Target, a bacterial GIY-YIG nuclease family protein: MPQHEYFVYIMASSTGTLYVGVTSNLEKRVVEHQQGLIEGFTKKYGCNKLIYFEQTSDVRSALEREKQIKNWRREKKQNLLKTLNPQWKDLSLEW

Starting binder, a nanobody (VHH): QVQLQESGGGLVQAGGSLRLSCAASGNIWSIYLMGWYRQAPGKEREFVAAIFRRGGTNYADSVKGRFTISRDNAKNTVYLQMNSLKPEDTAVYYCASNIRDYWGQGTQVTVSS

Structure prediction before any mutation:
């Protein structure tokens, strides 16, 4: 495993509700969301599909990026998805 | 640190084919996906295709059915087979990964009518 991996990611519900998060272990965190092990927004709204992620080695950059993306309007978040996943596939099935 | 190197661009007639390559080196075990973006003169850079570690693929609508992305895991190299090329496919093609700090240098594809 490389040192200092940080991921900013977006989960979606079947109805398109979006959740933005940050983690140092993307695979584990996505499984935790999918199993309902994390209280809050994603459990409440069923945000079980991983639709976007990006990585950096710098924790401060990751935190700032997560905050930035969280504050975007839905349309801007959707434009970000088009840069990787225009069909809204569940990316957790691909890794 | 990850390094990406594109190759395979060139001049081709409309209807023709090209195959682009992107070789990854360095700390490649953090790469979950690799893909291609392109930028035509006067336009914004746009997504073309991506391939994920387990082999799943995503394509922009404009290239579906014409382009195929594939991977050779032993060489950590991703290929973009571009068929039925059109003049509107003319662009600089960039390789990228999920590690957004590292981009390739770009390779020019020119499709003449």
């Amino acid at each position: 495993m490389p040192q200092h991996e940080y991921f900013v990611y977006i989960m979606a519900s079947s109805t398109g509700t979006l959740y933005v998060g940050v983690t140092s272990n993307l695979e584990k965190r996505v499984v935790e969301h999918q199993q309902g092990l994390i209280e809050g927004f994603t459990k409440k709204y069923g945000c079980n599909k991983l639709i976007y992620f990006e990585q950096t080695s710098d924790v401060r950059s990751a935190l700032e990026r997560e905050k930035q993306i969280k504050n975007w309007r839905r349309e801007k978040k959707q434009n970000l998805l088009k840069t990787l996943n225009p069909q809204w596939k569940d990316l957790s099935l691909e890794w | 640190q990850v390094q990406l190197q594109e190759s395979g661009g060139g001049l081709v007639q409309a209807g023709g084919s090209l195959r682009l390559s992107c070789a990854a080196s360095g700390n490649i075990w953090s790469i979950y996906l690799m893909g291609w973006y392109r930028q035509a003169p006067g336009k914004e850079r746009e997504f073309v295709a991506a391939i994920f570690r387990r082999g799943g693929t995503n394509y922009a609508d404009s290239v579906k059915g014409r382009f195929t992305i594939s991977r050779d895991n032993a060489k950590n190299t991703v290929y973009l087979q571009m068929n039925s090329l059109k003049p509107e496919d003319t662009a600089v093609y960039y390789c990228a990964s999920n590690i957004r700090d590292y981009w390739g240098q770009g390779t020019q594809v020119t499709v003449s009518s």

The site spans the target's strand residues Phe7 and Tyr52 to Thr56, helical Glu27, and a C-terminal stretch of helix and loop from Lys82 to Trp95. The nanobody meets it with all three CDR loops and part of its framework. Numbering runs sequentially along each chain and follows no antibody scheme.

Nothing here is measured: every structure and outcome is a computed prediction. Each step mutates the template, meaning the best binder so far, and is compared with it.

## Step 1: Ser30 and Tyr32

Think of arginine in place of Ser30, with phenylalanine in place of Tyr32, as a predicted downgrade to binding. In the template, Ser30 hydrogen-bonds to target Glu5, and Tyr32 rests against target Phe7, Glu27, Phe53 and Trp95. Both CDR1 hydroxyls disappear, but the variant has no reliable pose to show which matters. The starting design remains the template.

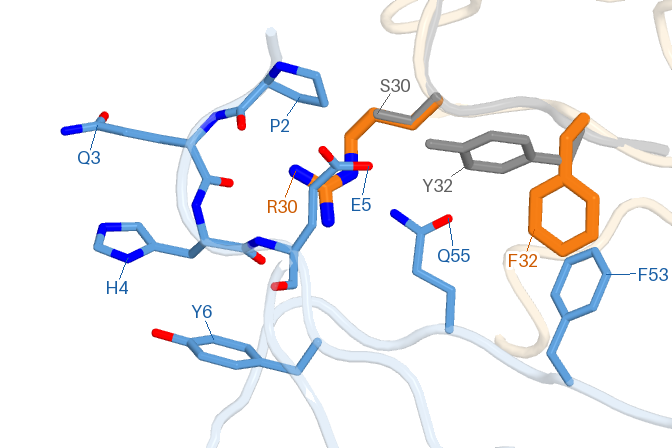
Arg30 and Phe32, overlaid on the template's pose near target Glu5 and Phe53, with old side chains gray, new ones orange and target residues blue. Throughout, dashed lines are the polar contacts of just the one model drawn; the text counts only contacts that most of the models share.

## Step 2: Tyr32 and Arg53

Note: phenylalanine in place of Tyr32, with tryptophan in place of Arg53, is expected to weaken the complex. Arg53 in CDR2 lies against target Trp95. Tryptophan could in principle stack there, but it adds bulk and removes a charge. The pose is uncertain, leaving the cause open, and neither mutation is kept.

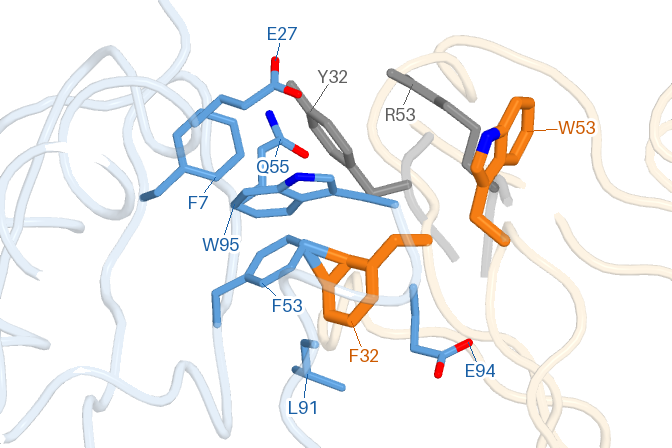
Phe32 and Trp53 with target Phe7, Glu27, Phe53 and Trp95.

## Step 3: Gly55 and Arg100

The model says asparagine in place of Gly55, with tyrosine in place of Arg100, leaves binding about level. Gly55 only grazes target Glu94, while Arg100 in CDR3 hydrogen-bonds to target Tyr52. Tyrosine can also donate a hydrogen bond, though the pose is too doubtful to say that it does. The template stays.

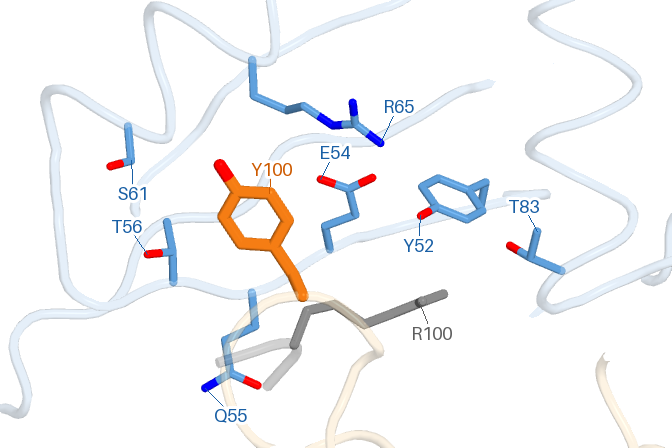
Tyr100 with target Tyr52, Glu54 and Thr83.

## Step 4: Ser30 and Arg100

Entry for threonine in place of Ser30 and asparagine in place of Arg100: relative to the template, predicted binding deteriorates. Threonine retains a hydroxyl that might serve target Glu5, whereas asparagine may be too short to reach target Tyr52. No dependable pose tests either idea, and the pair is dropped.

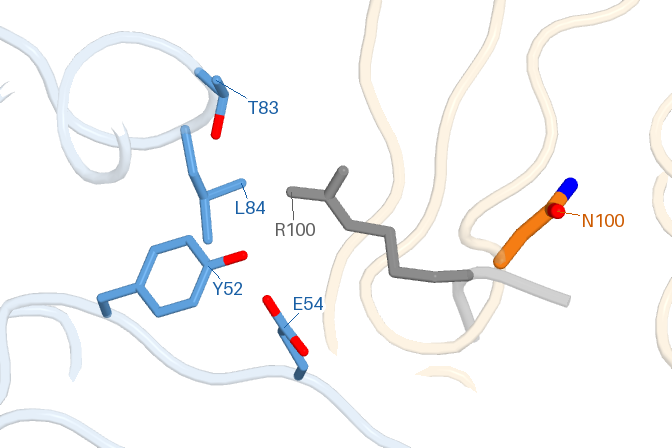
Asn100 with target Tyr52, Glu54 and Thr83.

## Step 5: Tyr32 and Arg54

With isoleucine in place of Tyr32 and leucine in place of Arg54, predicted binding is poorer. The template's Arg54 lies along target Glu94 and Trp95 and shares a backbone hydrogen bond with Glu94. Aliphatic replacements give up both a positive charge beside that acid and the ring at 32. Either loss could matter, but the pose is unresolved. The template stands.

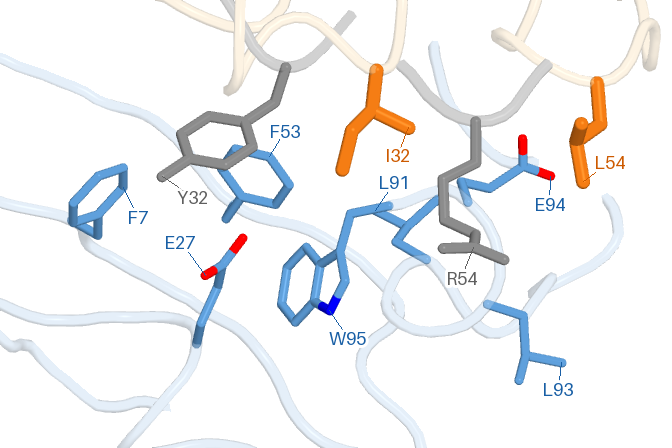
Ile32 and Leu54 with target Phe7, Phe53, Glu94 and Trp95.

## Step 6: Arg53 and Arg54

Swapping in glutamate in place of Arg53 and glycine in place of Arg54 is predicted to leave a weaker binder. Both arginines touch target Trp95. The variant, which cannot be placed reliably, strips away one side chain and turns the other negative, plausibly a poor match for nearby target Glu94. Both arginines stay.

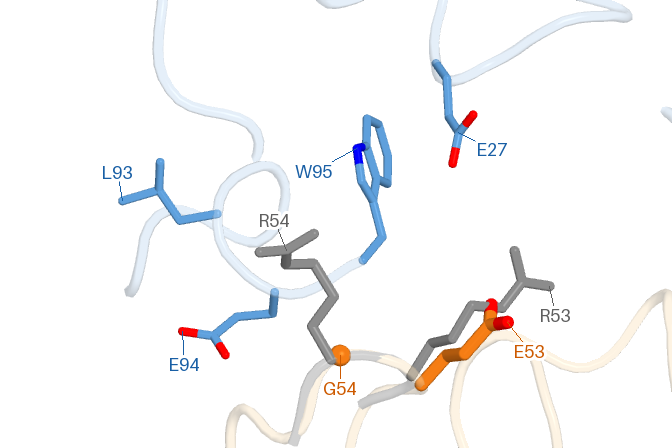
Glu53 and Gly54, overlaid on the template's pose near target Glu27, Glu94 and Trp95.

## Step 7: Leu33 and Asn58

Think of glycine in place of both Leu33 and Asn58 as a downgrade to modelled binding. Leu33 sits against target Phe53 and Leu84. Asn58 hydrogen-bonds to the target's Leu84 backbone, Asn85 and Lys89. Glycine has no side chain for either job, a likely explanation despite the uncertain pose. The template is unchanged.

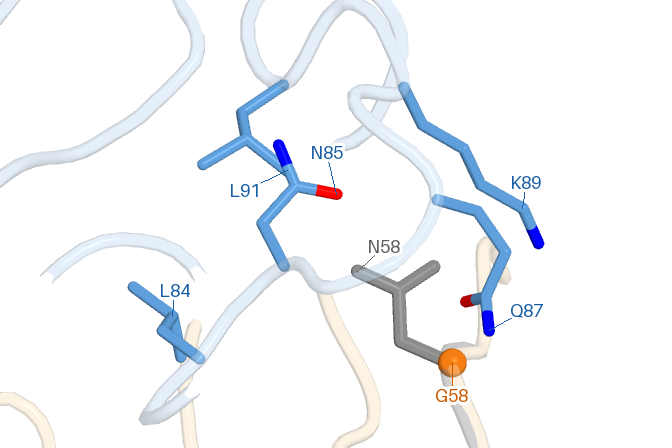
Gly58, overlaid on the template's pose near target Leu84, Asn85 and Lys89.

## Step 8: Ser30 and Phe52

Note: threonine in place of Ser30, with asparagine in place of Phe52, is expected to weaken the complex. The binder's Phe52 covers target Leu91 and Glu94, and a small amide probably cannot replace that nonpolar surface. With no trustworthy pose, and the serine at 30 also changed, the cause stays unsettled. Neither mutation carries forward.

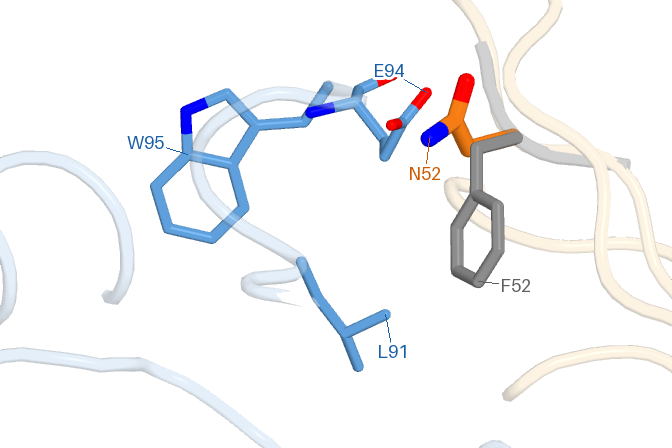
Asn52, overlaid on the template's pose near target Leu91, Glu94 and Trp95.

## Step 9: Ala50 and Arg100

The model says lysine in place of Ala50, with threonine in place of Arg100, weakens the interface. Ala50 just brushes target Leu84, so lysine may crowd a charge against a hydrophobic side chain. Threonine lacks arginine's reach toward target Tyr52. The pose is too uncertain to confirm either, and the template holds.

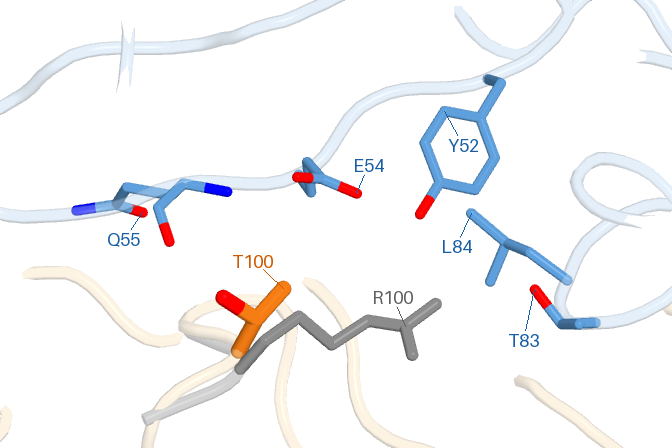
Thr100, overlaid on the template's pose near target Tyr52, Glu54 and Thr83.

## Step 10: Trp29 and Asp101

Entry for serine in place of Trp29 and asparagine in place of Asp101: predicted binding persists roughly unchanged. Trp29 leans on target Met1 and Pro2, while Ser29 finds no lasting partner, suggesting that this N-terminal contact is dispensable.

Asp101 only skims target Thr56 and Ser57, whereas Asn101 settles against target Gln55. The rest of CDR3 trades contacts: Asn98 moves from target Phe53 to Gln55, Ile99 moves from Gln55 to Leu84, and Arg100 gains a salt bridge with target Glu54. Gains and losses appear to cancel, and the template stays.

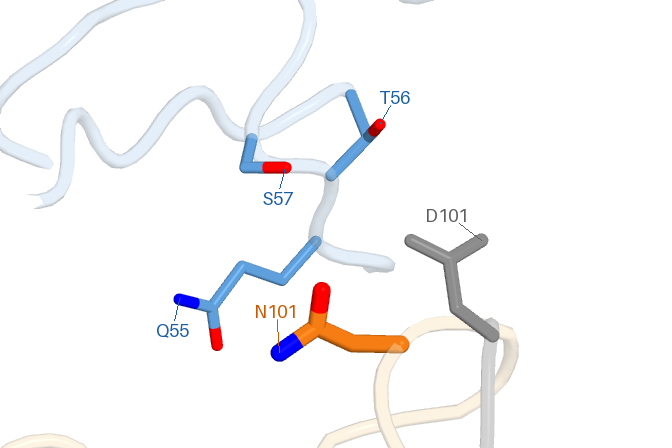
Asn101 with target Gln55, Thr56 and Ser57.

## Step 11: Trp29 and Asn98

With serine in place of Trp29 and glutamate in place of Asn98, predicted binding is far better. Ser29 gives up target Met1 and Pro2 and only grazes Glu5. Glu98 does what asparagine did, resting on target Phe53 and hydrogen-bonding to Gln55 through both backbone and side chain. These local contacts do not explain the gain.

The pose shifts, however. The binder's Tyr32 gains a hydrogen bond to target Glu27, Arg45 gains one to target Thr83, and Ala96 meets target Leu84. Meanwhile Leu33 leaves target Phe53, Arg53 leaves target Trp95, and Tyr37 loses its bond to the target's Thr83 backbone.

Ser29 brings no net gain in step 10, which hints at Glu98, but neither is tested alone. Both enter the new template.

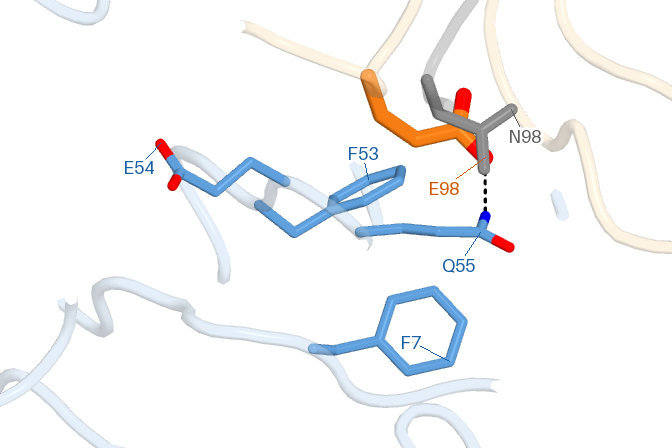
Glu98 with target Phe7, Phe53, Glu54 and Gln55.

## Step 12: Leu33 and Ile99

Swapping in tyrosine in place of Leu33 and asparagine in place of Ile99 is predicted to leave a stronger binder. Leu33 touches only target Leu84 in the template. Tyr33 spans Leu84 and Phe53 and hydrogen-bonds to the Phe53 backbone, so ring and hydroxyl both appear useful. Asn99 keeps isoleucine's contact with target Gln55 and adds a hydrogen bond, as suits two neighboring amides.

The pose moves again. Tyr37 recovers its bond to the target's Thr83 backbone, Phe52 reaches target Leu84, and Arg54 pairs backbones with target Glu94. The new Arg45 and Ala96 contacts lapse, as does Glu98's side-chain bond to target Gln55. The credit belongs to the pair, and this variant becomes the template.

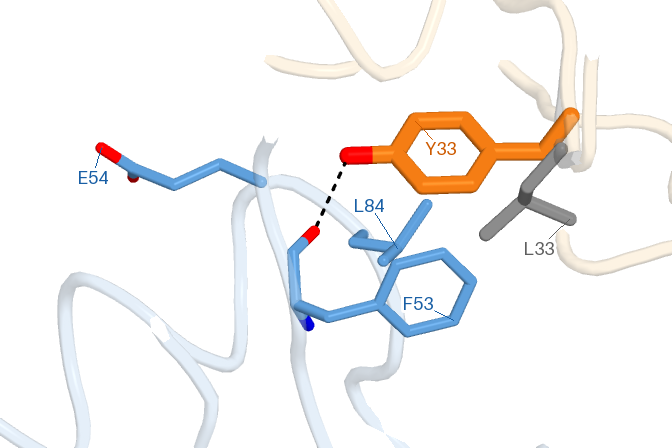
Tyr33 with target Phe53, Glu54 and Leu84.

## Step 13: Tyr32 and Asn58

Think of phenylalanine in place of Tyr32, with tyrosine in place of Asn58, as a large predicted downgrade to binding. Phe32 keeps the target's aromatic Phe7, Phe53 and Trp95 but loses Glu27, having no hydroxyl to offer it.

Tyr58 lies against target Lys89, Leu91 and Glu94 and hydrogen-bonds to Glu94, but abandons asparagine's bonds to Leu84, Asn85 and Lys89. The binder's Thr57 also loses its backbone bond to target Lys89. New contacts, including one from Asp61 to target Gln87, apparently do not compensate. The template is retained.

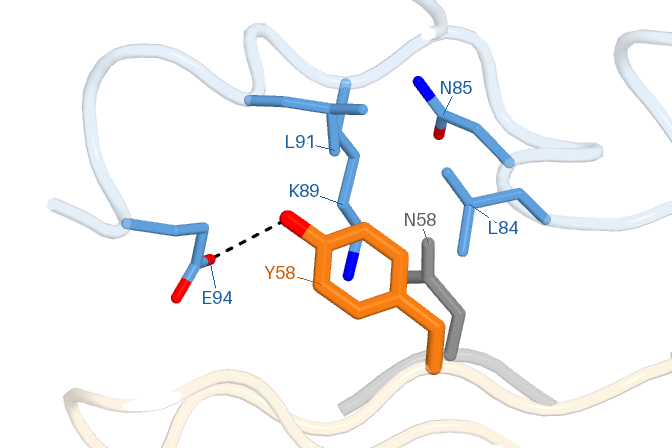
Tyr58 with target Leu84, Asn85, Lys89, Leu91 and Glu94.

## Step 14: Tyr32 and Arg54

Note: leucine in place of Tyr32, with asparagine in place of Arg54, is expected to weaken the complex greatly. Leu32 still meets target Phe7 and Phe53, but not Glu27 or Trp95. Asn54 keeps the backbone pairing with target Glu94 and adds a bond to the Leu93 backbone, yet it too loses Trp95.

Shorter side chains thus uncover that tryptophan at both positions, a plausible cost. Hydrogen bonds from Gly56 to target Glu94 and from Asn99 to target Gln55 also go. The pair is discarded.

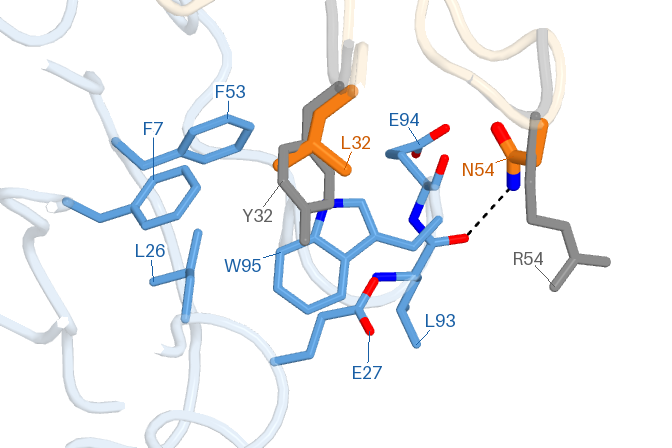
Leu32 and Asn54 with target Phe7, Glu27, Phe53, Glu94 and Trp95.

## Step 15: Tyr33 and Arg54

The model says isoleucine in place of both Tyr33 and Arg54 sharply weakens the interface. Isoleucine has no hydroxyl for the target's Phe53 backbone, and lacks arginine's length and charge beside target Glu94 and Trp95. These reasons are inferred, since no credible pose emerges. The template stays.

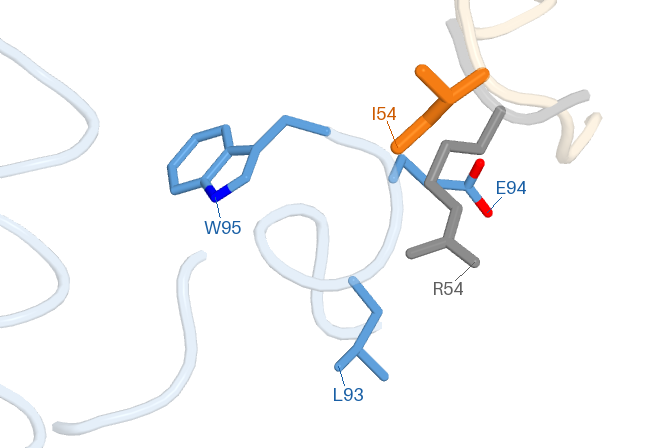
Ile54, overlaid on the template's pose near target Leu93, Glu94 and Trp95.

## Step 16: Glu98 and Asn99

Entry for glycine in place of Glu98 and serine in place of Asn99: predicted binding deteriorates steeply. Gly98 preserves the backbone hydrogen bond with target Gln55 but loses the packing on Phe53 and Gln55. Ser99 hardly reaches Gln55 and makes no hydrogen bond to it.

Backbone pairing alone seems insufficient on this strand, and glycine may also loosen CDR3. A new bond from Arg54 to the target's Trp95 backbone does not offset the losses. Neither mutation is kept.

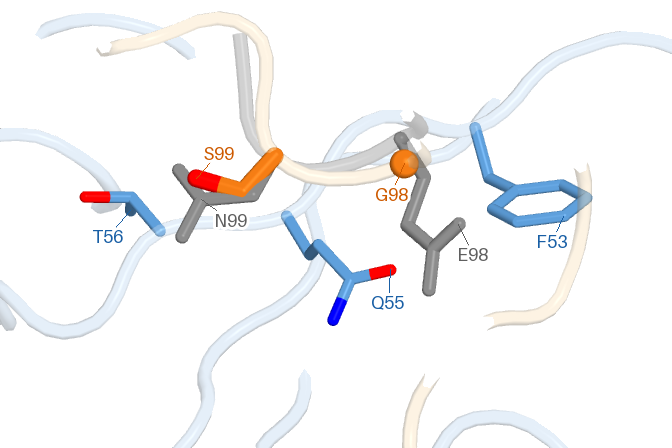
Gly98 and Ser99 with target Phe53, Gln55 and Thr56.

## Step 17: Asn58 and Tyr59

With methionine in place of Asn58 and alanine in place of Tyr59, predicted binding is poorer. Met58 rests against target Asn85 and Lys89 but makes none of the amide's hydrogen bonds. Position 59 stays marginal near target Pro86 with either side chain. The lost bonds are the likelier cause, although Tyr59 may also support the nanobody's own fold. The template stands.

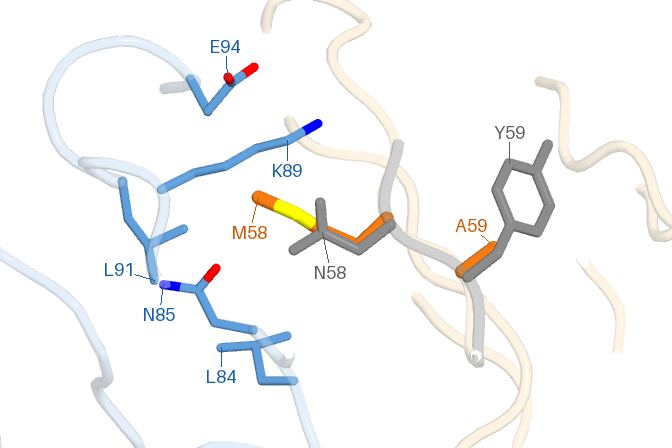
Met58 and Ala59 with target Leu84, Asn85 and Lys89.

## Step 18: Tyr32 and Arg100

Swapping in tryptophan in place of Tyr32 and aspartate in place of Arg100 is predicted to leave a much weaker binder. Tryptophan may be too broad for tyrosine's niche and lacks its hydroxyl for target Glu27. Arg100 hydrogen-bonds to target Thr83 in this template, and aspartate is shorter and oppositely charged. An unreliable pose leaves both explanations tentative. The pair is dropped.

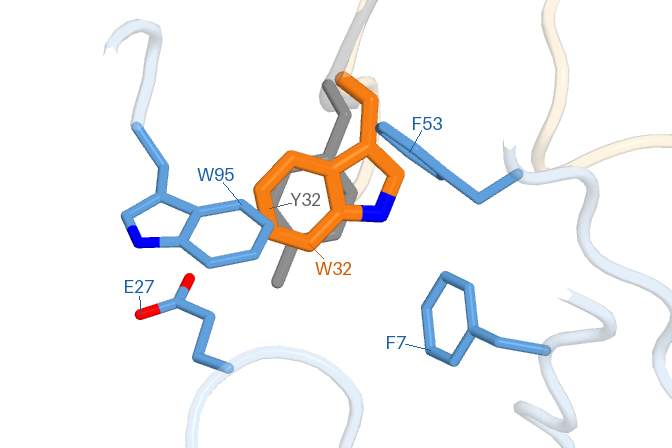
Trp32, overlaid on the template's pose near target Phe7, Glu27, Phe53 and Trp95.

## Step 19: Tyr33 and Asp101

Think of threonine in place of Tyr33, with glutamate in place of Asp101, as a major downgrade to modelled binding. Threonine has a hydroxyl but probably cannot span target Phe53 and Leu84. Asp101 now sits against target Thr56 and hydrogen-bonds to it, a fit that a longer acid could upset. The pose is again uncertain, and the template stays.

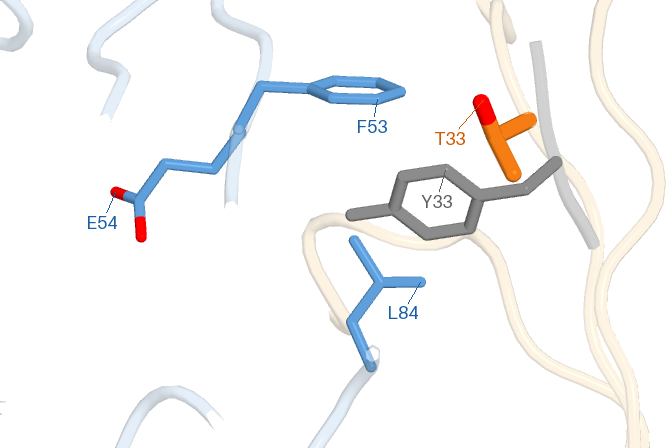
Thr33 with target Phe53, Glu54 and Leu84.

## What the predictions favor

The best design overall comes from step 12 and carries Ser29, Tyr33, Glu98 and Asn99. Its interface is confidently modelled, and it is predicted to bind far better than the starting nanobody.

Final sequence: QVQLQESGGGLVQAGGSLRLSCAASGNISSIYYMGWYRQAPGKEREFVAAIFRRGGTNYADSVKGRFTISRDNAKNTVYLQMNSLKPEDTAVYYCASENRDYWGQGTQVTVSS

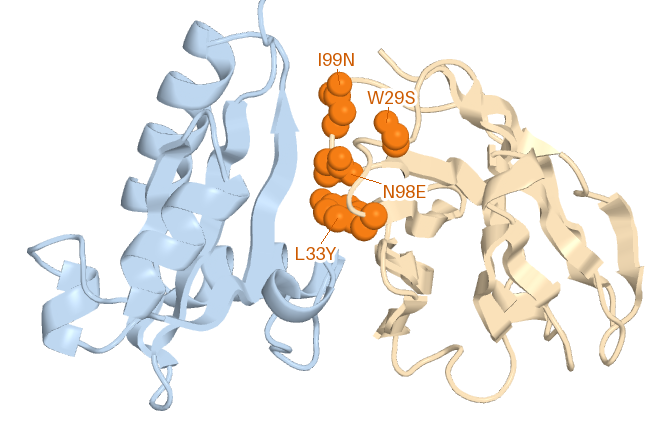
The whole final complex, with the target pale blue, the binder pale orange and side chains that differ from the start as orange spheres.

Because mutations come in pairs, preferences at single positions are inferences. In CDR1, the predictions favor tyrosine at both 32 and 33. The first joins the target's Phe7, Phe53 and Trp95 while bonding to Glu27. The second bridges target Phe53 and Leu84 while bonding to the strand's backbone.

In CDR2, they favor an aromatic ring at 52 over target Leu84 and Leu91, and a compact amide at 58 for the target's Leu84 to Lys89 segment. Arginine suits 53, where it ends up in a salt bridge with target Glu27, and 54, beside target Glu94 and Trp95.

In CDR3, they favor polar side chains long enough to lie against the target's strand: glutamate at 98 on Phe53 and Gln55, asparagine at 99 on Gln55, and aspartate at 101 on Thr56. Arg100 reaches target Thr83, which the framework's Tyr37 and Phe47, never varied, also contact.

A large side chain at 29 appears unnecessary. The predictions disfavor replacing Tyr32 even with another aromatic, shrinking the side chains at 33, 54, 98 and 99, putting short residues at 100, and trading Asn58's hydrogen bonds for bulk.